Biochemist: What is the target, and where does the binder sit?

Structural biologist: It is a protostome peptide-methionine (R)-S-oxide reductase, an enzyme that repairs oxidized methionine. The site spans its N-terminal helix and a neighbouring surface made largely of loops. The binder is a three-helix minibinder of 73 residues. All structures and binding effects here are computed, and only experiments could confirm them.

Biochemist: The target sequence is: MNILRLVAEERERKKQQSASPEFRKLEEAASGKDKGVCPIRMEKERLRKSLTPVEYYVTQERGTERPFSGKHLREKGDGLYTCVVCDNTLFRSDQKFDTMCGWPAFSDVIAQGKVTLSKDMSHGSQRIEVSCSQCNAHVGHVFDDGPKPAKIRYCVNSASLDFKKHSTV

The starting binder is: QKLSKEERLKLFHKMRFLAEEVHMFKSKNGGKLTEEQKEAAREFIEEDILEKAKKADEEALEYVEWIREIIEQ

Structure prediction before any mutation:
């Protein structure tokens, strides 16, 4: 039995049990949107020089970082997670939670409109891609299996984020 | 013959997808996959991942071995 069939069966069962209202809003936001896939060329050359290879690979080429490799995976400090490319603020530290799956996870974005959501069909079932709304850098995907009450999990790449620690005074 | 850059990208996304789904199924079964789920995950490696990983590089092969470990744990 192929794992993709098992995944498709489980997602169909979940649809019959209904997603949370919060997740349905994310599905609607991702529906029917044309996503620009033409990156800005002259910015790419600057970004290749200013980003690390893994940051460029993930944000500009829609790559994915290795599990347990990310610099923010075990980050527990208070602060803000910003887009590594354009410094747009994306998540707060109090939205981060542990999943044990090898990649950082957040239960919500910091504010409406900070990310762009789009459909991703690359695995035989629909996933929702998350990108920075300001510069279109790839961030990760969002799922309906997060902590209550919203049941939302933004599963992201550390390589897409910088962390700005709150000063302790 | 080596994989193209685009083929390598798709391969690493497939491997992450499989690893994430293994984690999801384990969390529903008290930390382990069922035997049916283990067979499905092994089949996905053999049919969709392994030959491409051999053509890619050592990083891809190391990733495959890690996925095999989490399938069996």
């Amino acid at each position: 039995m192929n794992i993709l069939r098992l995944v498709a069966e489980e997602r169909e069962r979940k649809k019959q049990q209904s997603a949370s209202p919060e997740f349905r809003k994310l599905e609607e936001a991702a529906s029917g949107k044309d996503k620009g896939v033409c990156p800005i060329r002259m910015e790419k050359e600057r970004l290749r020089k200013s980003l690390t290879p893994v940051e460029y690979y993930v944000t500009q080429e829609r790559g994915t970082e290795r599990p347990f490799s990310g610099k923010h995976l075990r980050e527990k400090g208070d602060g803000l997670y910003t887009c590594v490319v354009c410094d747009n603020t994306l998540f707060r530290s109090d939205q981060k939670f542990d999943t044990m799956c090898g990649w950082p996870a957040f239960s919500d974005v910091i504010a409406q409109g900070k990310v762009t959501l789009s459909k991703d069909m690359s695995h035989g079932s629909q996933r929702i891609e998350v990108s920075c709304s300001q510069c279109n850098a790839h961030v990760g995907h969002v799922f309906d299996d997060g902590p209550k009450p919203a049941k939302i999990r933004y599963c992201v790449n550390s390589a897409s984020l910088d962390f700005k620690k709150h000063s302790t005074v | 013959q080596k994989l193209s850059k685009e083929e390598r990208l798709k391969l690493f996304h497939k491997m992450r997808f499989l690893a994430e789904e293994v984690h999801m199924f384990k969390s529903k079964n008290g930390g382990k996959l069922t035997e049916e789920q283990k067979e499905a995950a092994r089949e996905f490696i053999e049919e969709d991942i392994l030959e491409k990983a051999k053509k890619a590089d050592e990083e891809a092969l190391e990733y495959v071995e890690w996925i095999r470990e989490i399938i069996e744990q």

Each design is compared with the best so far, the reference. What does the binder swap Phe17Glu do?

Structural biologist: It is predicted to be helpful. On helix 1, Phe17 rests against the target's Leu4 and His123. Glutamate keeps those contacts, hydrogen-bonds to His123 and forms a salt bridge with target Arg127, which binder Glu20 gives up. A polar tip probably suits this partly charged patch. The design becomes the reference.

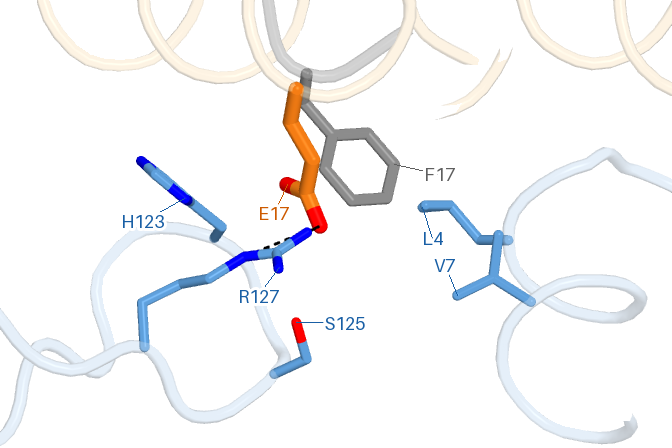
Phe17Glu near target Leu4, His123 and Arg127, with the old side chain gray, the new one orange and target residues blue. Here and below, any dashes link polar atoms that lie close in one sampled model; a bond that most other predictions lack is treated as absent in the text.

Biochemist: What about Phe25Trp, further along that helix?

Structural biologist: The prediction is harmless, with no real change. Either ring lies against Ile3, Leu6 and Val7, a hydrophobic face of the target's N-terminal helix. Tryptophan finds no new partner, and some contacts elsewhere go, including the hydrogen bond from binder Glu17. Phe25 stays.

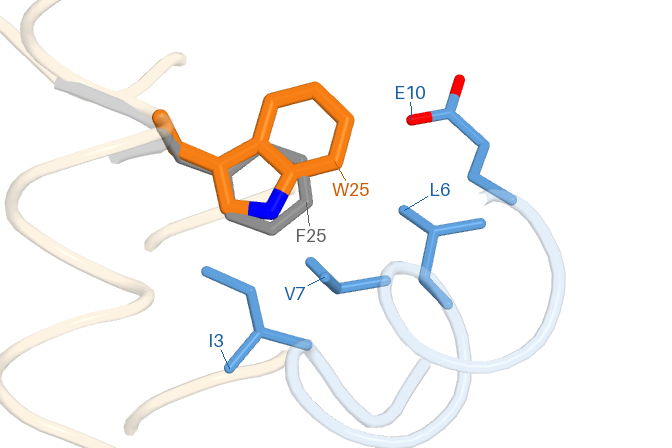
Phe25Trp beside target Ile3, Leu6 and Val7.

Biochemist: And Arg16Lys?

Structural biologist: That is predicted to be very harmful. Arg16, on helix 1, hydrogen-bonds to the target's Thr64, Asn157 and Val156 backbone, and leans on its Trp103. With lysine, the binder cannot be placed reliably. Positive charge alone seems unable to reproduce that network, so the reference is unchanged.

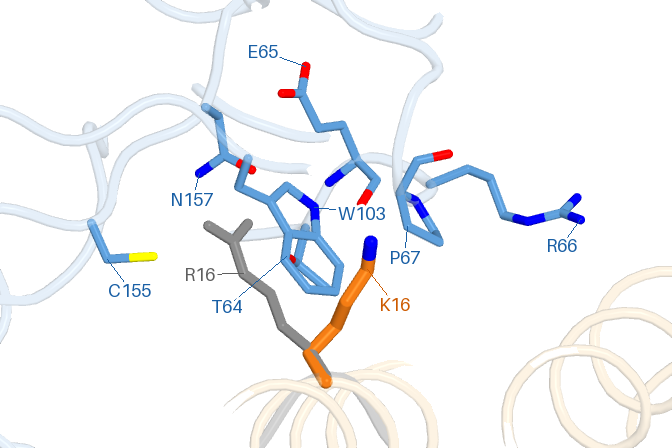
Arg16Lys laid onto the earlier design's pose, near target Thr64, Trp103 and Asn157.

Biochemist: How does Glu43Phe fare, on helix 2?

Structural biologist: It comes out as harmful in the prediction. Glu43 accepts a hydrogen bond from the backbone of target Met1, whereas phenylalanine can only lie against that residue. Binder Phe25 also loses touch with target Ile3 and Leu6. The polar link may help position the target's N-terminus, and Glu43 is kept.

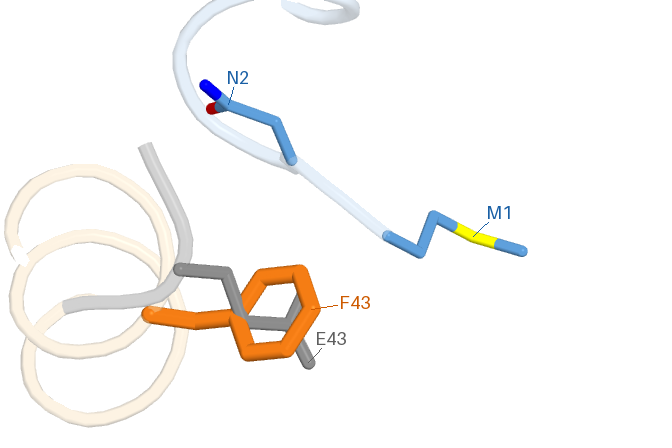
Glu43Phe beside target Met1 and Asn2.

Biochemist: What happens next door with Phe44Asp?

Structural biologist: This swap is predicted to be helpful. Phe44 touches target Asn2 and Leu4. Aspartate still does, and adds hydrogen bonds to Asn2 and to the backbone of target Ile3 and Leu4. The first turn of a helix exposes unpaired backbone NH groups, which plausibly favor a small carboxylate over a ring. Asp44 joins Glu17 in the reference.

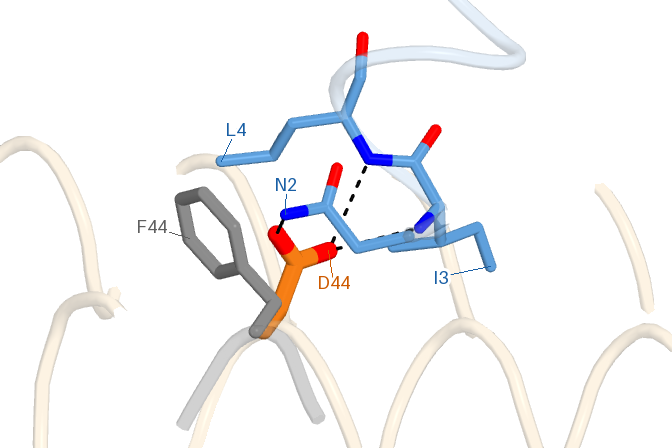
Phe44Asp with target Asn2, Ile3 and Leu4.

Biochemist: Back on helix 1, what does His23Val do?

Structural biologist: A strongly harmful effect is predicted. His23 contacts Met100 and Cys101 in a target loop, and the valine design has no dependable binding arrangement. A short, beta-branched side chain may fail to reach the loop, and it is also less comfortable in a helix. The swap is dropped.

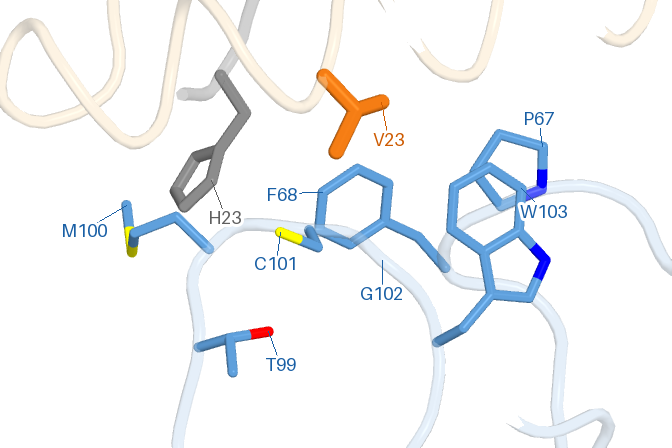
His23Val near target Met100, Cys101 and Trp103.

Biochemist: And Arg16Met together with Phe25Trp?

Structural biologist: The pair is predicted to be very harmful. No trustworthy complex emerges, so there are no new contacts to read. Methionine cannot make the hydrogen bonds that Arg16 offers target Thr64 and Asn157. Since Phe25Trp was neutral in an earlier reference, Arg16Met is the likelier cause, though it is not tested alone. Neither carries forward.

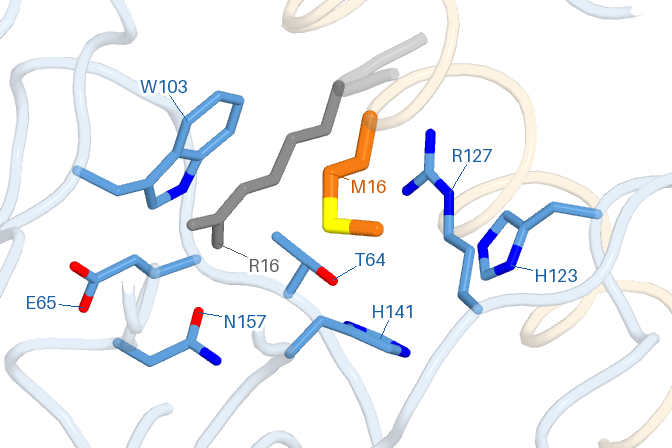
Arg16Met among target Thr64, Trp103 and Asn157.

Biochemist: What about Leu18Trp?

Structural biologist: It is predicted to be severely harmful. Leu18, on helix 1, sits against target Ile3, and with tryptophan the binder's position becomes uncertain. The bulky indole may crowd the spot where the target's N-terminal helix lies. Leucine remains.

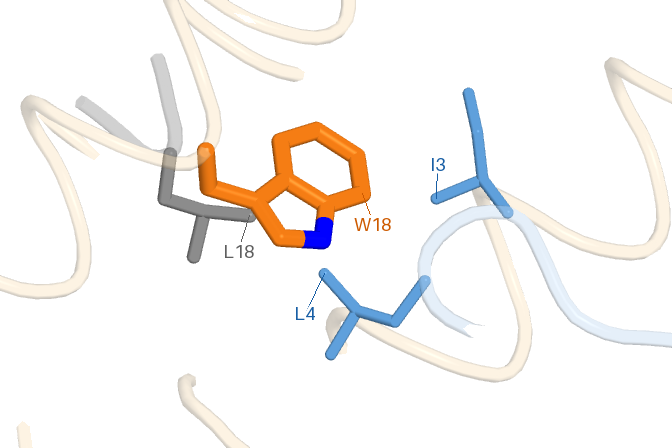
Leu18Trp beside target Ile3 and Leu4.

Biochemist: How does Arg16Asp do?

Structural biologist: It is predicted to be helpful, and the binder shifts on the target. In place of arginine's links to target Asn157, Val156 and Trp103, aspartate hydrogen-bonds to target Tyr57 and the Thr64 backbone. Binder Phe12 and His13 now meet Tyr57 too, and binder Leu9 reaches target Glu61, while binder Ala19 leaves Trp103. The gain seems to come from a different way of seating helix 1, which lysine and methionine apparently do not support. Asp16 enters the reference.

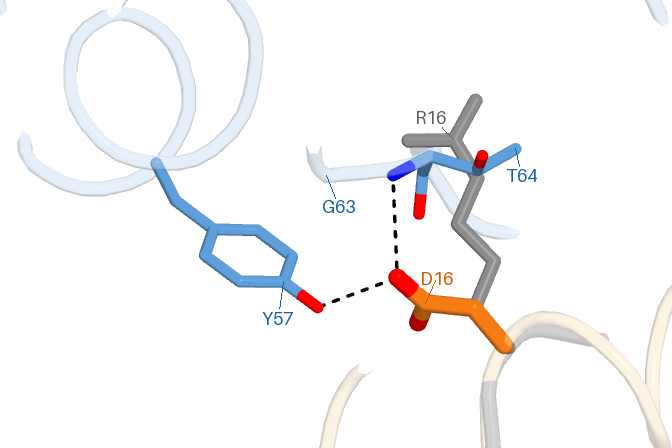
Arg16Asp with the old binder laid onto the new pose, near target Tyr57, Gly63 and Thr64.

Biochemist: What does His23Met do in that setting?

Structural biologist: The predicted effect is helpful. After the shift, His23 lies among the target's Pro67, Phe68, Cys101 and Trp103, with a hydrogen bond to the Cys101 backbone. Methionine gives up the bond but keeps the neighbours, and binder Ser27 gains contact with target Met100. A long, flexible, nonpolar chain probably fits this hydrophobic cluster well. Valine is much shorter, although it was assessed before the shift. Met23 is carried forward.

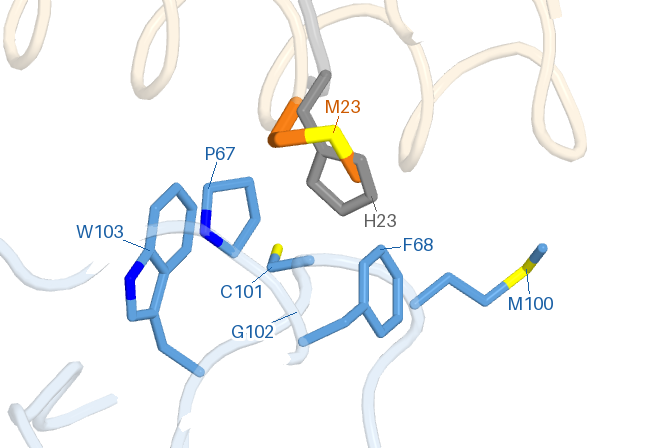
His23Met among target Pro67, Phe68, Cys101 and Trp103.

Biochemist: And Leu9Phe combined with Tyr63Phe?

Structural biologist: Together they are predicted to be harmful. Leu9, on helix 1, touches target Tyr57 and Glu61, but phenylalanine retains only Glu61. Position 63, on helix 3, meets target Arg66 with or without its hydroxyl. Binder Phe12 also loses Tyr57, and binder Glu62 loses its salt bridge to Arg66. Looser packing around Tyr57 could be responsible, but the swaps cannot be judged separately. Both are set aside.

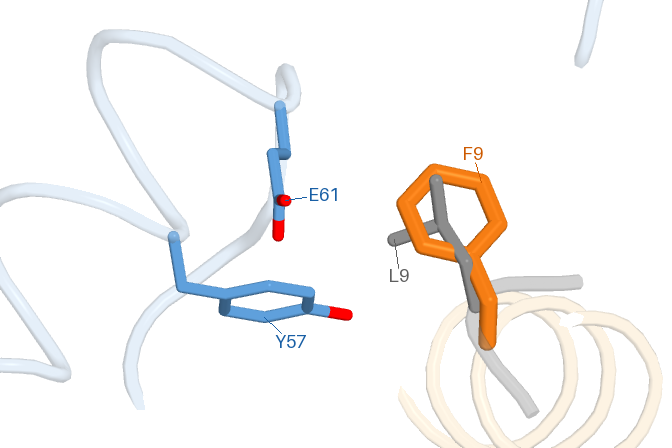
Leu9Phe beside target Tyr57 and Glu61.

Biochemist: What about Phe25Met?

Structural biologist: That one is predicted to be harmless, essentially neutral. Methionine covers target Ile3, Leu6 and Val7 just as phenylalanine does, although binder Glu20 loses a hydrogen bond to target His123. Taken with tryptophan, this suggests that the patch accepts sizeable hydrophobic groups of different shapes. The reference keeps Phe25.

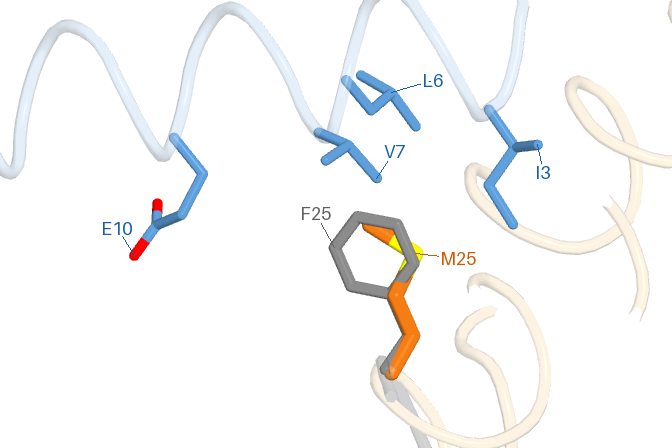
Phe25Met against target Ile3, Leu6 and Val7.

Biochemist: How does His13Met fare?

Structural biologist: It is predicted to be highly harmful. His13, on helix 1, rests on target Tyr57 and hydrogen-bonds to the backbone of target Glu61. Methionine preserves the packing without the bond. Binder Asp16 also loses its bond to the target's Thr64 backbone, and binder Phe12 and Glu62 part from target Tyr57 and Arg66, respectively. Histidine may hold this whole region in register, and it stays.

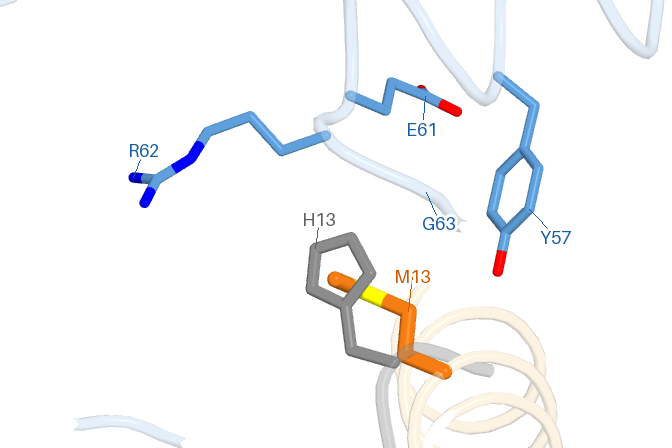
His13Met near target Tyr57, Glu61 and Arg62.

Biochemist: And Asp16Asn?

Structural biologist: Very harmful, according to the prediction. Asp16 bonds to target Tyr57 and the Thr64 backbone, while the asparagine design yields no convincing placement. The side chains are nearly the same size, but the amide loses the charge and trades an acceptor oxygen for a donor group. The shifted arrangement may depend on the carboxylate itself, so aspartate is retained.

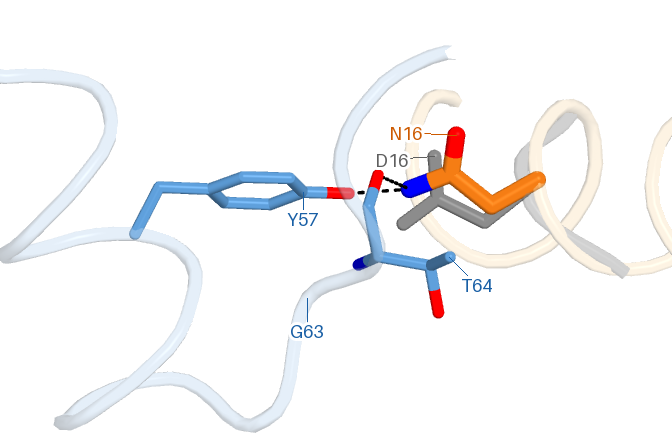
Asp16Asn near target Tyr57, Gly63 and Thr64.

Biochemist: What do Glu17Tyr and Trp66Leu do together?

Structural biologist: The combination is predicted to be helpful. In the current reference, Glu17 touches target Met1, Leu4 and His123 but no longer pairs with Arg127. Tyrosine keeps those neighbours, lies against Arg127 and hydrogen-bonds to target Ser125. On helix 3, leucine contacts target Arg66 as tryptophan did. Binder Glu36 and Glu59 gain salt bridges to target Arg5 and Arg66, respectively, while binder Glu62 loses its own to Arg66. Tyrosine may unite a ring's packing with the polar tip that phenylalanine lacked, but neither swap can take the credit alone. Both are kept.

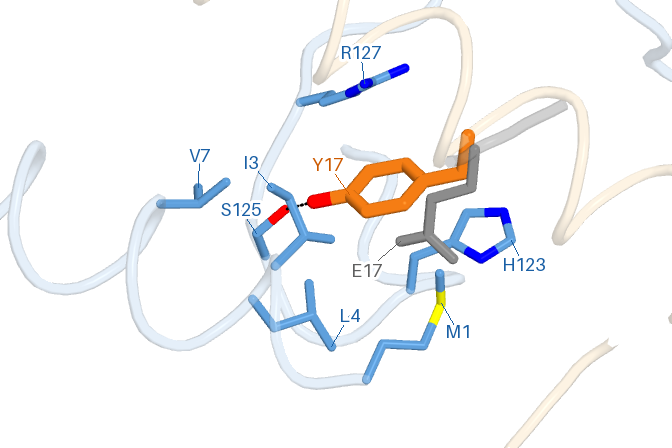
Glu17Tyr among target Met1, Leu4, His123, Ser125 and Arg127.

Biochemist: Which design is best overall?

Structural biologist: That one. It differs from the start by Arg16Asp, Phe17Tyr, His23Met, Phe44Asp and Trp66Leu. It is predicted to be far better than the starting binder, and its interface is modelled with confidence.

Its sequence is: QKLSKEERLKLFHKMDYLAEEVMMFKSKNGGKLTEEQKEAAREDIEEDILEKAKKADEEALEYVELIREIIEQ

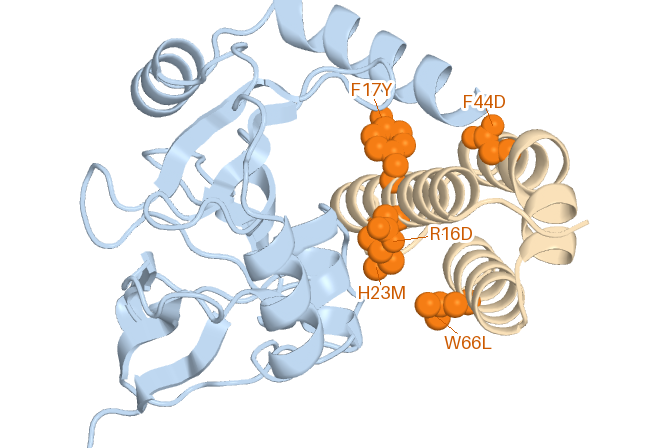
The whole final complex, with the target pale blue, the binder pale orange and side chains that differ from the start as orange spheres.

Biochemist: So what does this target want from a binder?

Structural biologist: The predictions favor an interface carried mainly by helix 1. Facing target Tyr57 and the backbone of Glu61 and Thr64, they prefer precise hydrogen bonding from binder His13 and Asp16. At binder position 17, they favor a side chain that packs and has a polar tip, such as glutamate or, alongside Leu66, tyrosine. Methionine at 23 suits the target's hydrophobic cluster around Phe68 and Trp103.

For the target's N-terminal helix, they favor binder Leu18 and a large hydrophobic residue at 25 along its side, with acidic residues at 43 and 44 near its start. They argue against phenylalanine at those acidic positions, tryptophan at 18, valine at 23, methionine at 13, and Leu9Phe paired with Tyr63Phe. At 16, they disfavor lysine, asparagine and probably methionine, so even a conservative swap there can undo the modelled complex.